Engineer: The target is a cyanovirin-N domain-containing protein from Aspergillus, possibly just one domain of it. Its site combines helices bearing acidic side chains with neighbouring loops, and the binder is a nanobody.

Target sequence: MKLISTLIATTLALAASVRAADCTTGLNYCSGVLDDVDPRYNAIMRNLIIQRNGNNWWTDISDTPDNYLWHCESGGGLSIVRGCNYGCVNAGAGSSDYCRWQS

Starting nanobody: EVQLVESGGGLVQPGGSLRLSCAASGFTFSRYNMGWFRQAPGQEREFVALIPNERGLTDYEDSAKGRFTISRDNAKNTVYLQMNSLKPEDTGVYFCAAVRYYTTNASFFKYWGQGTQVTVSS

Predicted structure:
Amino acid sequence: MKLISTLIATTLALAASVRAADCTTGLNYCSGVLDDVDPRYNAIMRNLIIQRNGNNWWTDISDTPDNYLWHCESGGGLSIVRGCNYGCVNAGAGSSDYCRWQS
Amino acid sequence: EVQLVESGGGLVQPGGSLRLSCAASGFTFSRYNMGWFRQAPGQEREFVALIPNERGLTDYEDSAKGRFTISRDNAKNTVYLQMNSLKPEDTGVYFCAAVRYYTTNASFFKYWGQGTQVTVSS
């Protein structure tokens, strides 16, 4: 979990009292860690892949968020760092995740 | 609803073998890394083995290397642990677990089974 280093700003939202959890700006994340932080990141990741690679059978079936390392941007956004061919390592709280390579 | 159901535990003499199975349902099994953990009474769950969902290498705790083999069958949504040359130290409850990234830390695993007892005793 990478929640420990986040200062959560108070925000006013409509009637929603749902916990708003953001990734830590400047850290890199595996897709599954972002899902653990907040499920809304799944749609954000998918939309970014579609913007990059198009909306087609490849991005529907094979080109998923699990194939990438993600960067946490200010304002709750994400960007793609690179593809991960051999999976992604959760480096623990306060540390950037990274692509596993065959060793 | 997610379920992980372990089976294949039992009582065995030192030097014996057991094969554990873990049947998974309620999630996309092929996207998850699968692991086995064991817990002896009064102790925390300890990492035993991990098999990635992709072409990454399997991983084992030191005492399991050469004796245990983790495998998976994505068509059957099942992960296995073949345990050979069993020792009394291997006694404990064995848990199947799932996560969408690489880790050996039990606290990061998302889904857990109820466990199956393995007892190695003469």

How do they meet?

Analyst: All the structures and binding effects discussed here are computed predictions, not measurements. Numbering is sequential along each chain, with no antibody scheme.

The binder's R31, in CDR1, forms a salt bridge with target D66. In CDR3, R100 pairs with target D35 and D66, K110 pairs with D35, and Y101, Y102 and F108 supply aromatic packing. The target has its own R100, which L57 in CDR2 contacts. Each candidate is compared with the template, the best design so far.

Engineer: What does R100K do in the binder?

Analyst: Computed binding goes down. The arginine rests against target G32 while bridging both aspartates, and the lysine variant cannot be placed reliably. Lysine keeps the charge, but its single amino group probably cannot span the same partners as arginine's broad guanidinium.

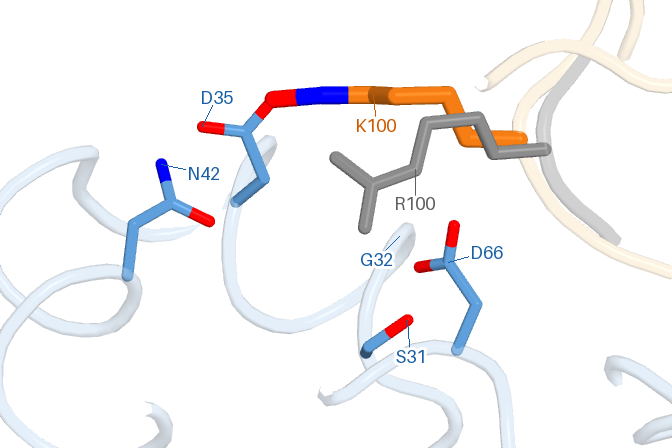
Binder R100K, with the old side chain gray, the new one orange, and target residues including G32, D35 and D66 blue. Dashes in these pictures mark polar contacts in a single prediction; some don't hold up in repeat predictions, and the text doesn't count them.

Engineer: And R100Q?

Analyst: That is a large predicted loss, with no trustworthy bound structure. Glutamine can form hydrogen bonds but no salt bridges, so the steeper drop suggests that charge matters here.

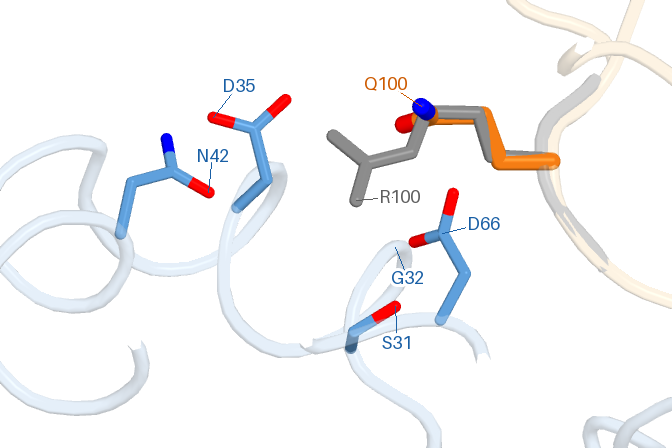
Binder R100Q laid onto the template's pose, near target G32, D35 and D66.

Engineer: What about R100Y?

Analyst: Predicted affinity falls sharply, and the placement is again uncertain. A bulky, neutral ring presumably offers little to the two carboxylates that arginine engages.

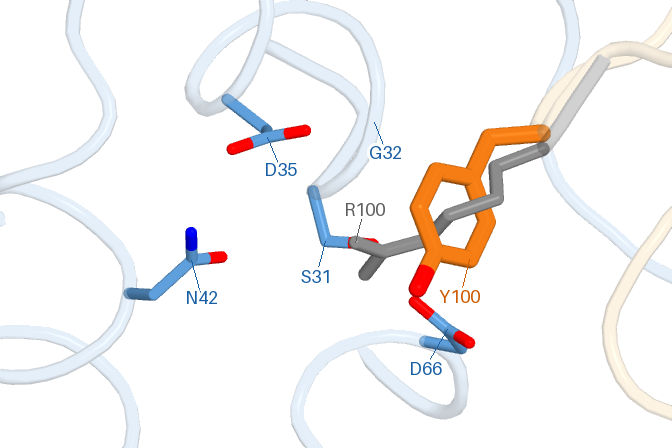
Binder R100Y laid onto the template's pose, beside target G32, D35 and D66.

Engineer: How does L57T fare in CDR2?

Analyst: It is predicted to be harmless, with no clear gain, so the template stays. Leucine and threonine both make a backbone hydrogen bond to target R100, which may explain the tolerance.

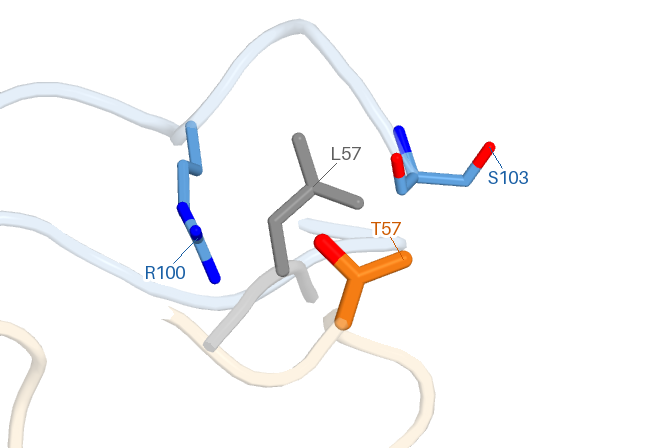
Binder L57T with target R100 and S103.

Engineer: What happens with Y101S in CDR3?

Analyst: It is predicted to diminish binding. The tyrosine lies against target C30, G32, V33 and N90 and hydrogen-bonds to D36. The serine variant has no dependable placement, but so short a side chain is unlikely to cover that patch.

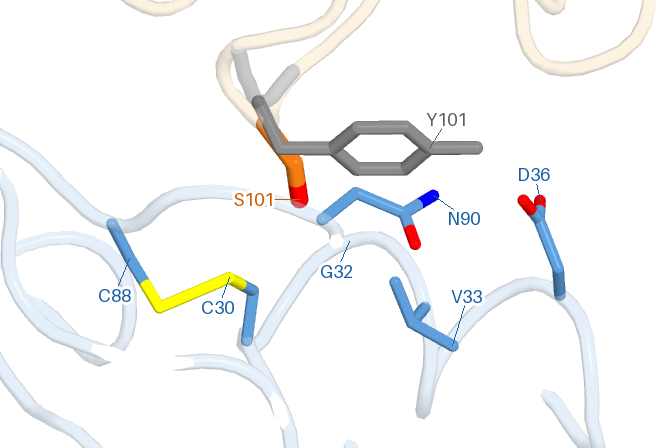
Binder Y101S among target C30, G32, V33, D36 and N90.

Engineer: And R31G+Y101S?

Analyst: Computed binding goes far down, and the bound arrangement is unresolved. Besides losing the ring, the binder gives up the arginine that pairs with target D66. Since Y101S alone costs less, R31G appears to add to the damage.

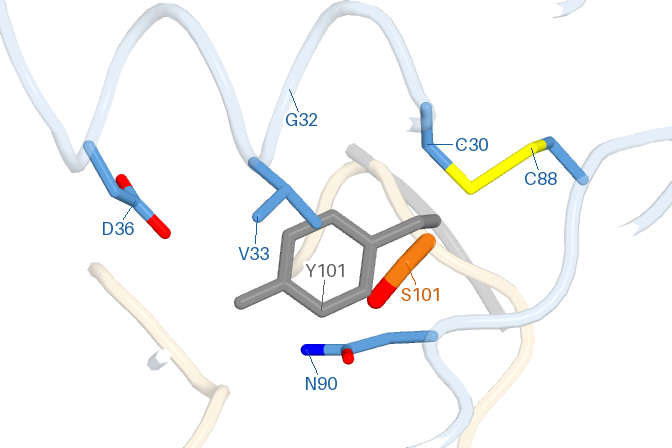
Y101S from R31G+Y101S, laid onto the template's pose near target C30, V33, D36 and N90.

Engineer: What does F108E do?

Analyst: This replacement is predicted to be harmful. The CDR3 phenylalanine sits against target N90 and G92, whereas the glutamate's position is uncertain. A carboxylate is costly to take out of water and is probably a poor substitute for that flat, nonpolar face.

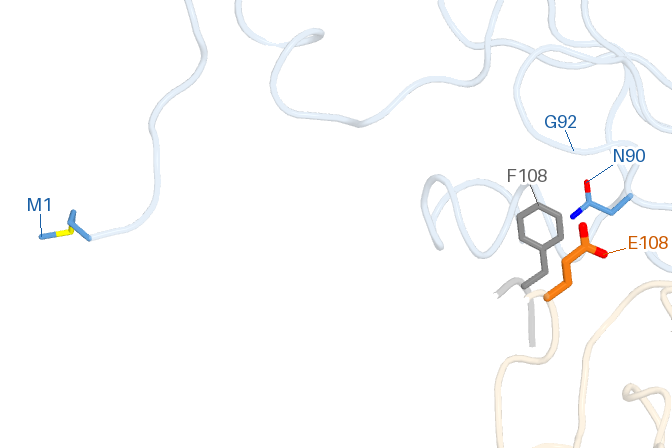
Binder F108E with target M1, N90 and G92.

Engineer: How about E54I in CDR2?

Analyst: Predicted affinity rises, and this candidate becomes the template. Glutamate only grazes target N67 and G87, while isoleucine settles against G87. A nonpolar side chain may suit the exposed backbone of a glycine, and removing a negative charge near target D66 may also help.

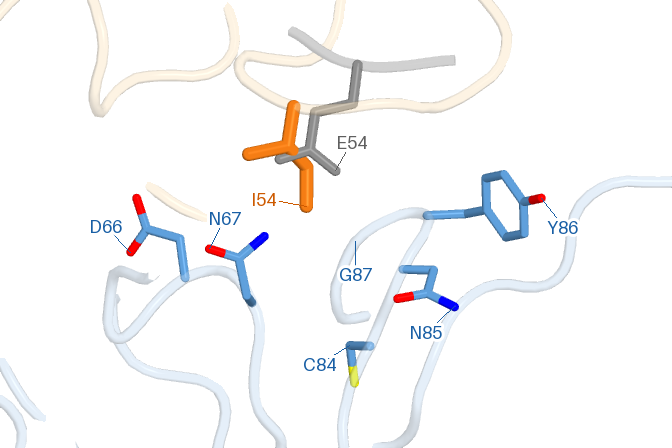
Binder E54I near target D66, N67 and G87.

Engineer: What comes of R31K?

Analyst: A predicted loss. Arginine's salt bridge with target D66 dwindles to a glancing contact with lysine. Positive charge alone seems insufficient, perhaps because lysine has less reach.

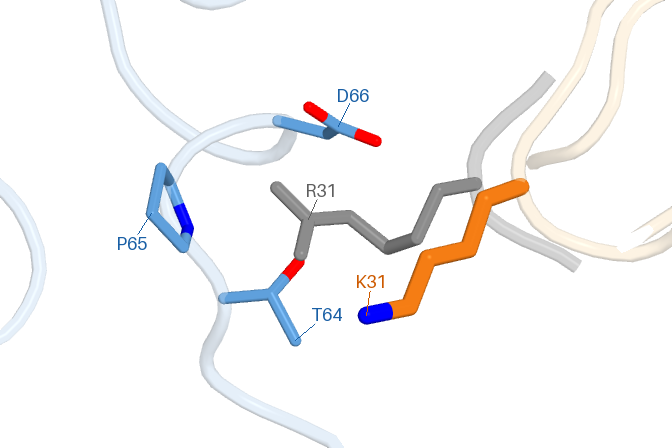
Binder R31K beside target T64, P65 and D66.

Engineer: And R55T+R100S?

Analyst: Together they are predicted to be very harmful, leaving no reliable bound model. In the template, binder R55 only skims target N85, Y86 and G87, while binder R100 holds both salt bridges and now a hydrogen bond to target N42. The earlier replacements make R100S the likelier cause, though this pair does not isolate it.

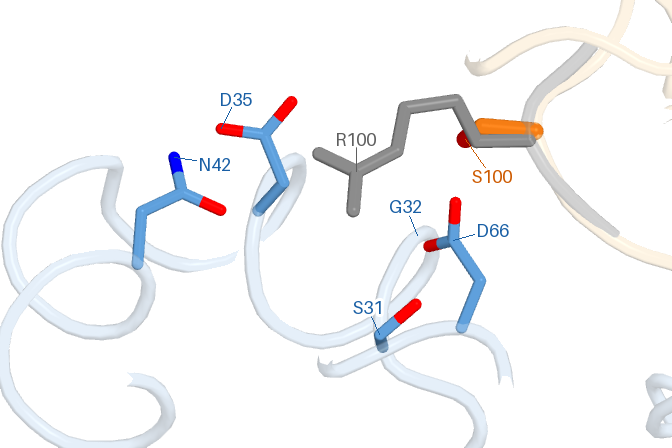
R100S from R55T+R100S, with target D35, N42 and D66.

Engineer: What about L57R+N105L?

Analyst: Computed binding goes up, and both replacements join E54I in the template. Binder R57 keeps the backbone hydrogen bond to target R100 but lacks the packing that leucine has by now with target Q102. Position 105, in CDR3, makes no lasting target contact before or after. The contacts do not explain the gain, and neither replacement can take the credit alone.

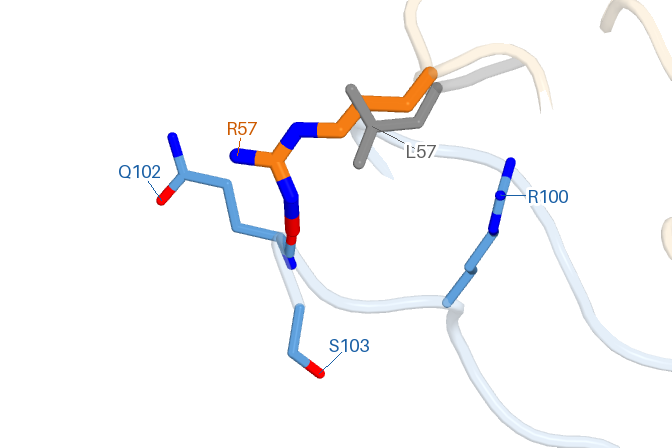
L57R from L57R+N105L, with target R100, Q102 and S103.

Engineer: How does R57G compare?

Analyst: Predicted affinity falls. The backbone hydrogen bond disappears, and glycine merely brushes target R100 and S103. Binder Y102 also loses its backbone hydrogen bond with target N90. Leucine, threonine and arginine all support the bond at position 57, so glycine's flexibility may be loosening the loop.

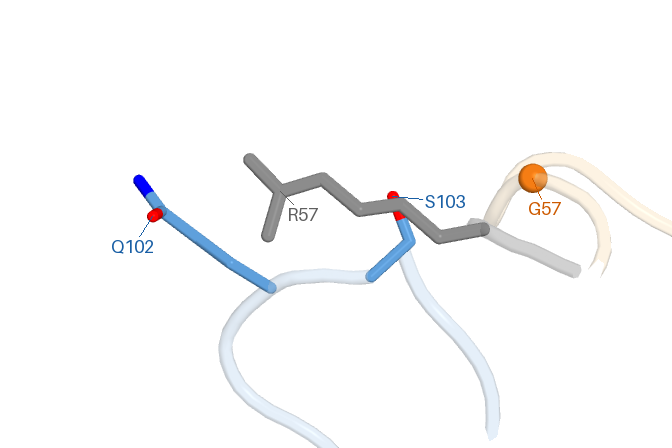
Binder R57G with target Q102 and S103.

Engineer: What happens with R57L+R100K?

Analyst: The pair is predicted to diminish binding greatly. Leucine retains the backbone bond to target R100 and leans on Y86. Lysine stays against target G32 but pairs with D35 and D36, abandoning D66 and N42. Binder I54 also shifts from target G87 to N67. The lost D66 bridge is a plausible cause, although both replacements could contribute.

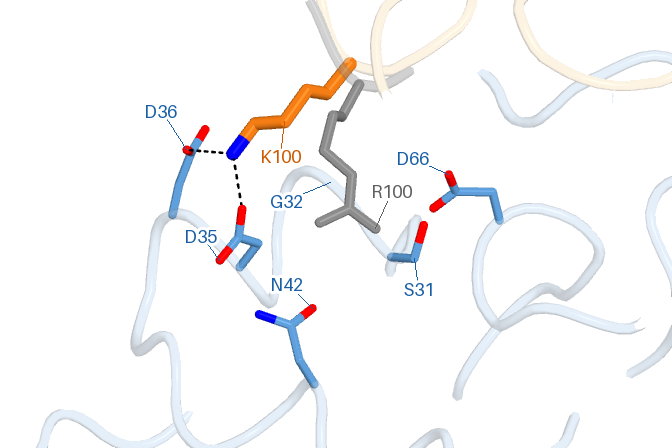
R100K from R57L+R100K, with target D35, D36, N42 and D66.

Engineer: And R100H?

Analyst: It brings a large predicted loss, with no convincing placement. Histidine is shorter than arginine and mostly uncharged at neutral pH, so it probably cannot maintain the links to target D35, D66 and N42.

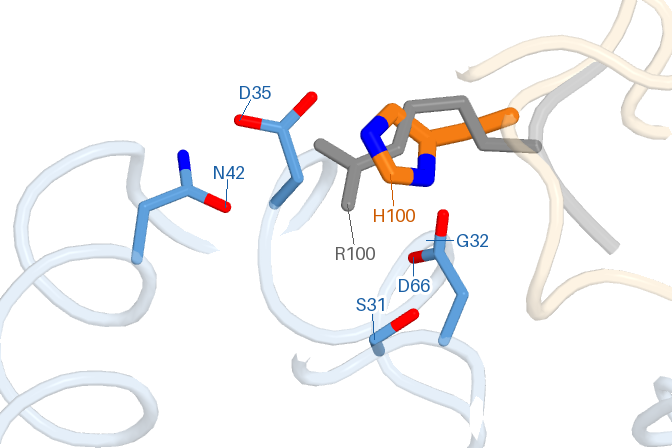
Binder R100H laid onto the template's pose, near target D35, N42 and D66.

Engineer: What does R100K alone do on this template?

Analyst: Computed binding goes down steeply, so a large drop does not require R57L. Lysine again keeps target G32 and D35 but trades D66 and N42 for D36. Elsewhere, binder R31 gains a hydrogen bond to target N42, I54 moves from target G87 to N67, and F108 leaves target G92. Linking two separate stretches of the target seems more valuable than pairing with adjacent aspartates.

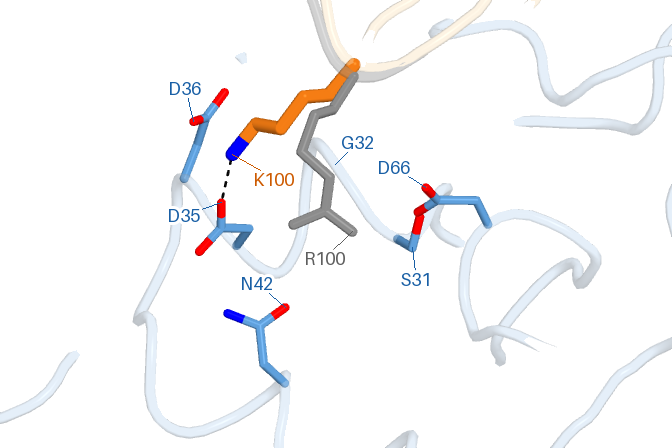
Binder R100K with target G32, D35, D36, N42 and D66.

Engineer: How does P52L fare in CDR2?

Analyst: It is predicted to boost binding and enters the template. Proline hardly reaches target R100, whereas leucine rests against Y86, a natural partner for a nonpolar side chain. Binder R55 now packs against target N85, while R57 contacts target Y86 and hydrogen-bonds to the N85 backbone.

In exchange, binder I54 leaves target G87, and the backbone bonds from R57 to target R100 and from Y102 to target N90 are lost. Removing proline's constraint may let CDR2 fit around N85 and Y86 well enough to outweigh that.

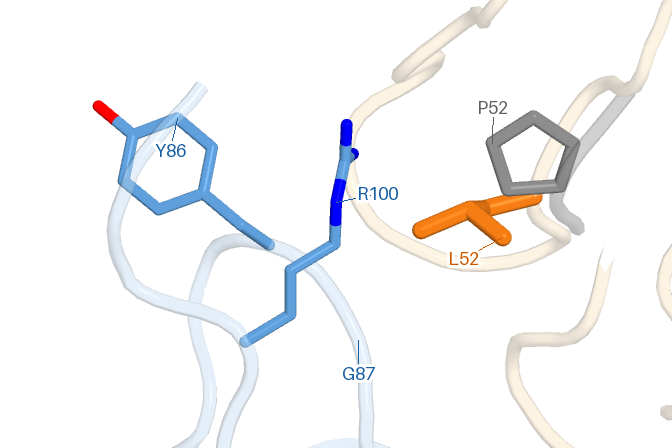
Binder P52L with target Y86, G87 and R100.

Engineer: Which design ranks highest overall?

Analyst: The one carrying P52L+E54I+L57R+N105L, a large predicted gain over the start, with a confidently modelled interface.

Its sequence: EVQLVESGGGLVQPGGSLRLSCAASGFTFSRYNMGWFRQAPGQEREFVALILNIRGRTDYEDSAKGRFTISRDNAKNTVYLQMNSLKPEDTGVYFCAAVRYYTTLASFFKYWGQGTQVTVSS

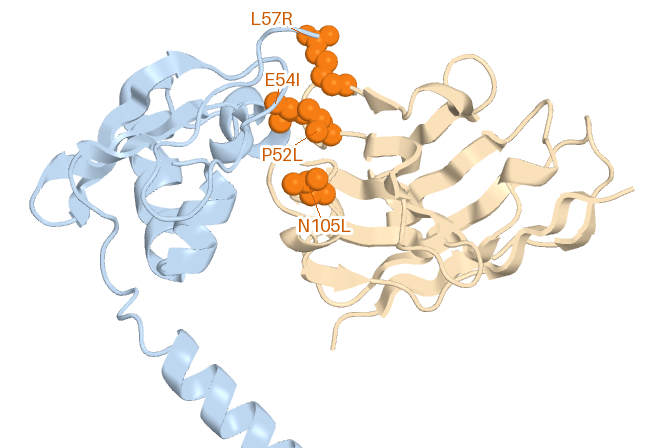
The whole final complex, with the target pale blue, the binder pale orange, and the side chains of P52L+E54I+L57R+N105L as orange spheres.

Engineer: What does this target want from a binder?

Analyst: The predictions favor arginines facing the acidic helices: binder R100 between target D35 and D66, and R31 on D66. In the final model, binder K110 also pairs with target D36, N53 hydrogen-bonds to target D66, and D59 pairs with target R100, though no replacement tests those three.

They also favor aromatic rings in CDR3, with Y101 over target C30, G32, V33 and N90, and F108 on N90. Binder Y102, also untested, lies against target G87, V89 and R100 and bonds backbone to backbone with C88.

In CDR2, they favor nonpolar side chains at 52 and 54, with leucine on target Y86 and isoleucine against target D66 and N67. Binder R55 contacts target N85, and R57 contacts both N85 and Y86, though position 57 appears fairly tolerant. Binder L105 is carried along without an established role.

The predictions disfavor lysine at binder position 31, glycine at 57, serine at 101, glutamate at 108 and, above all, every alternative tried for arginine at 100.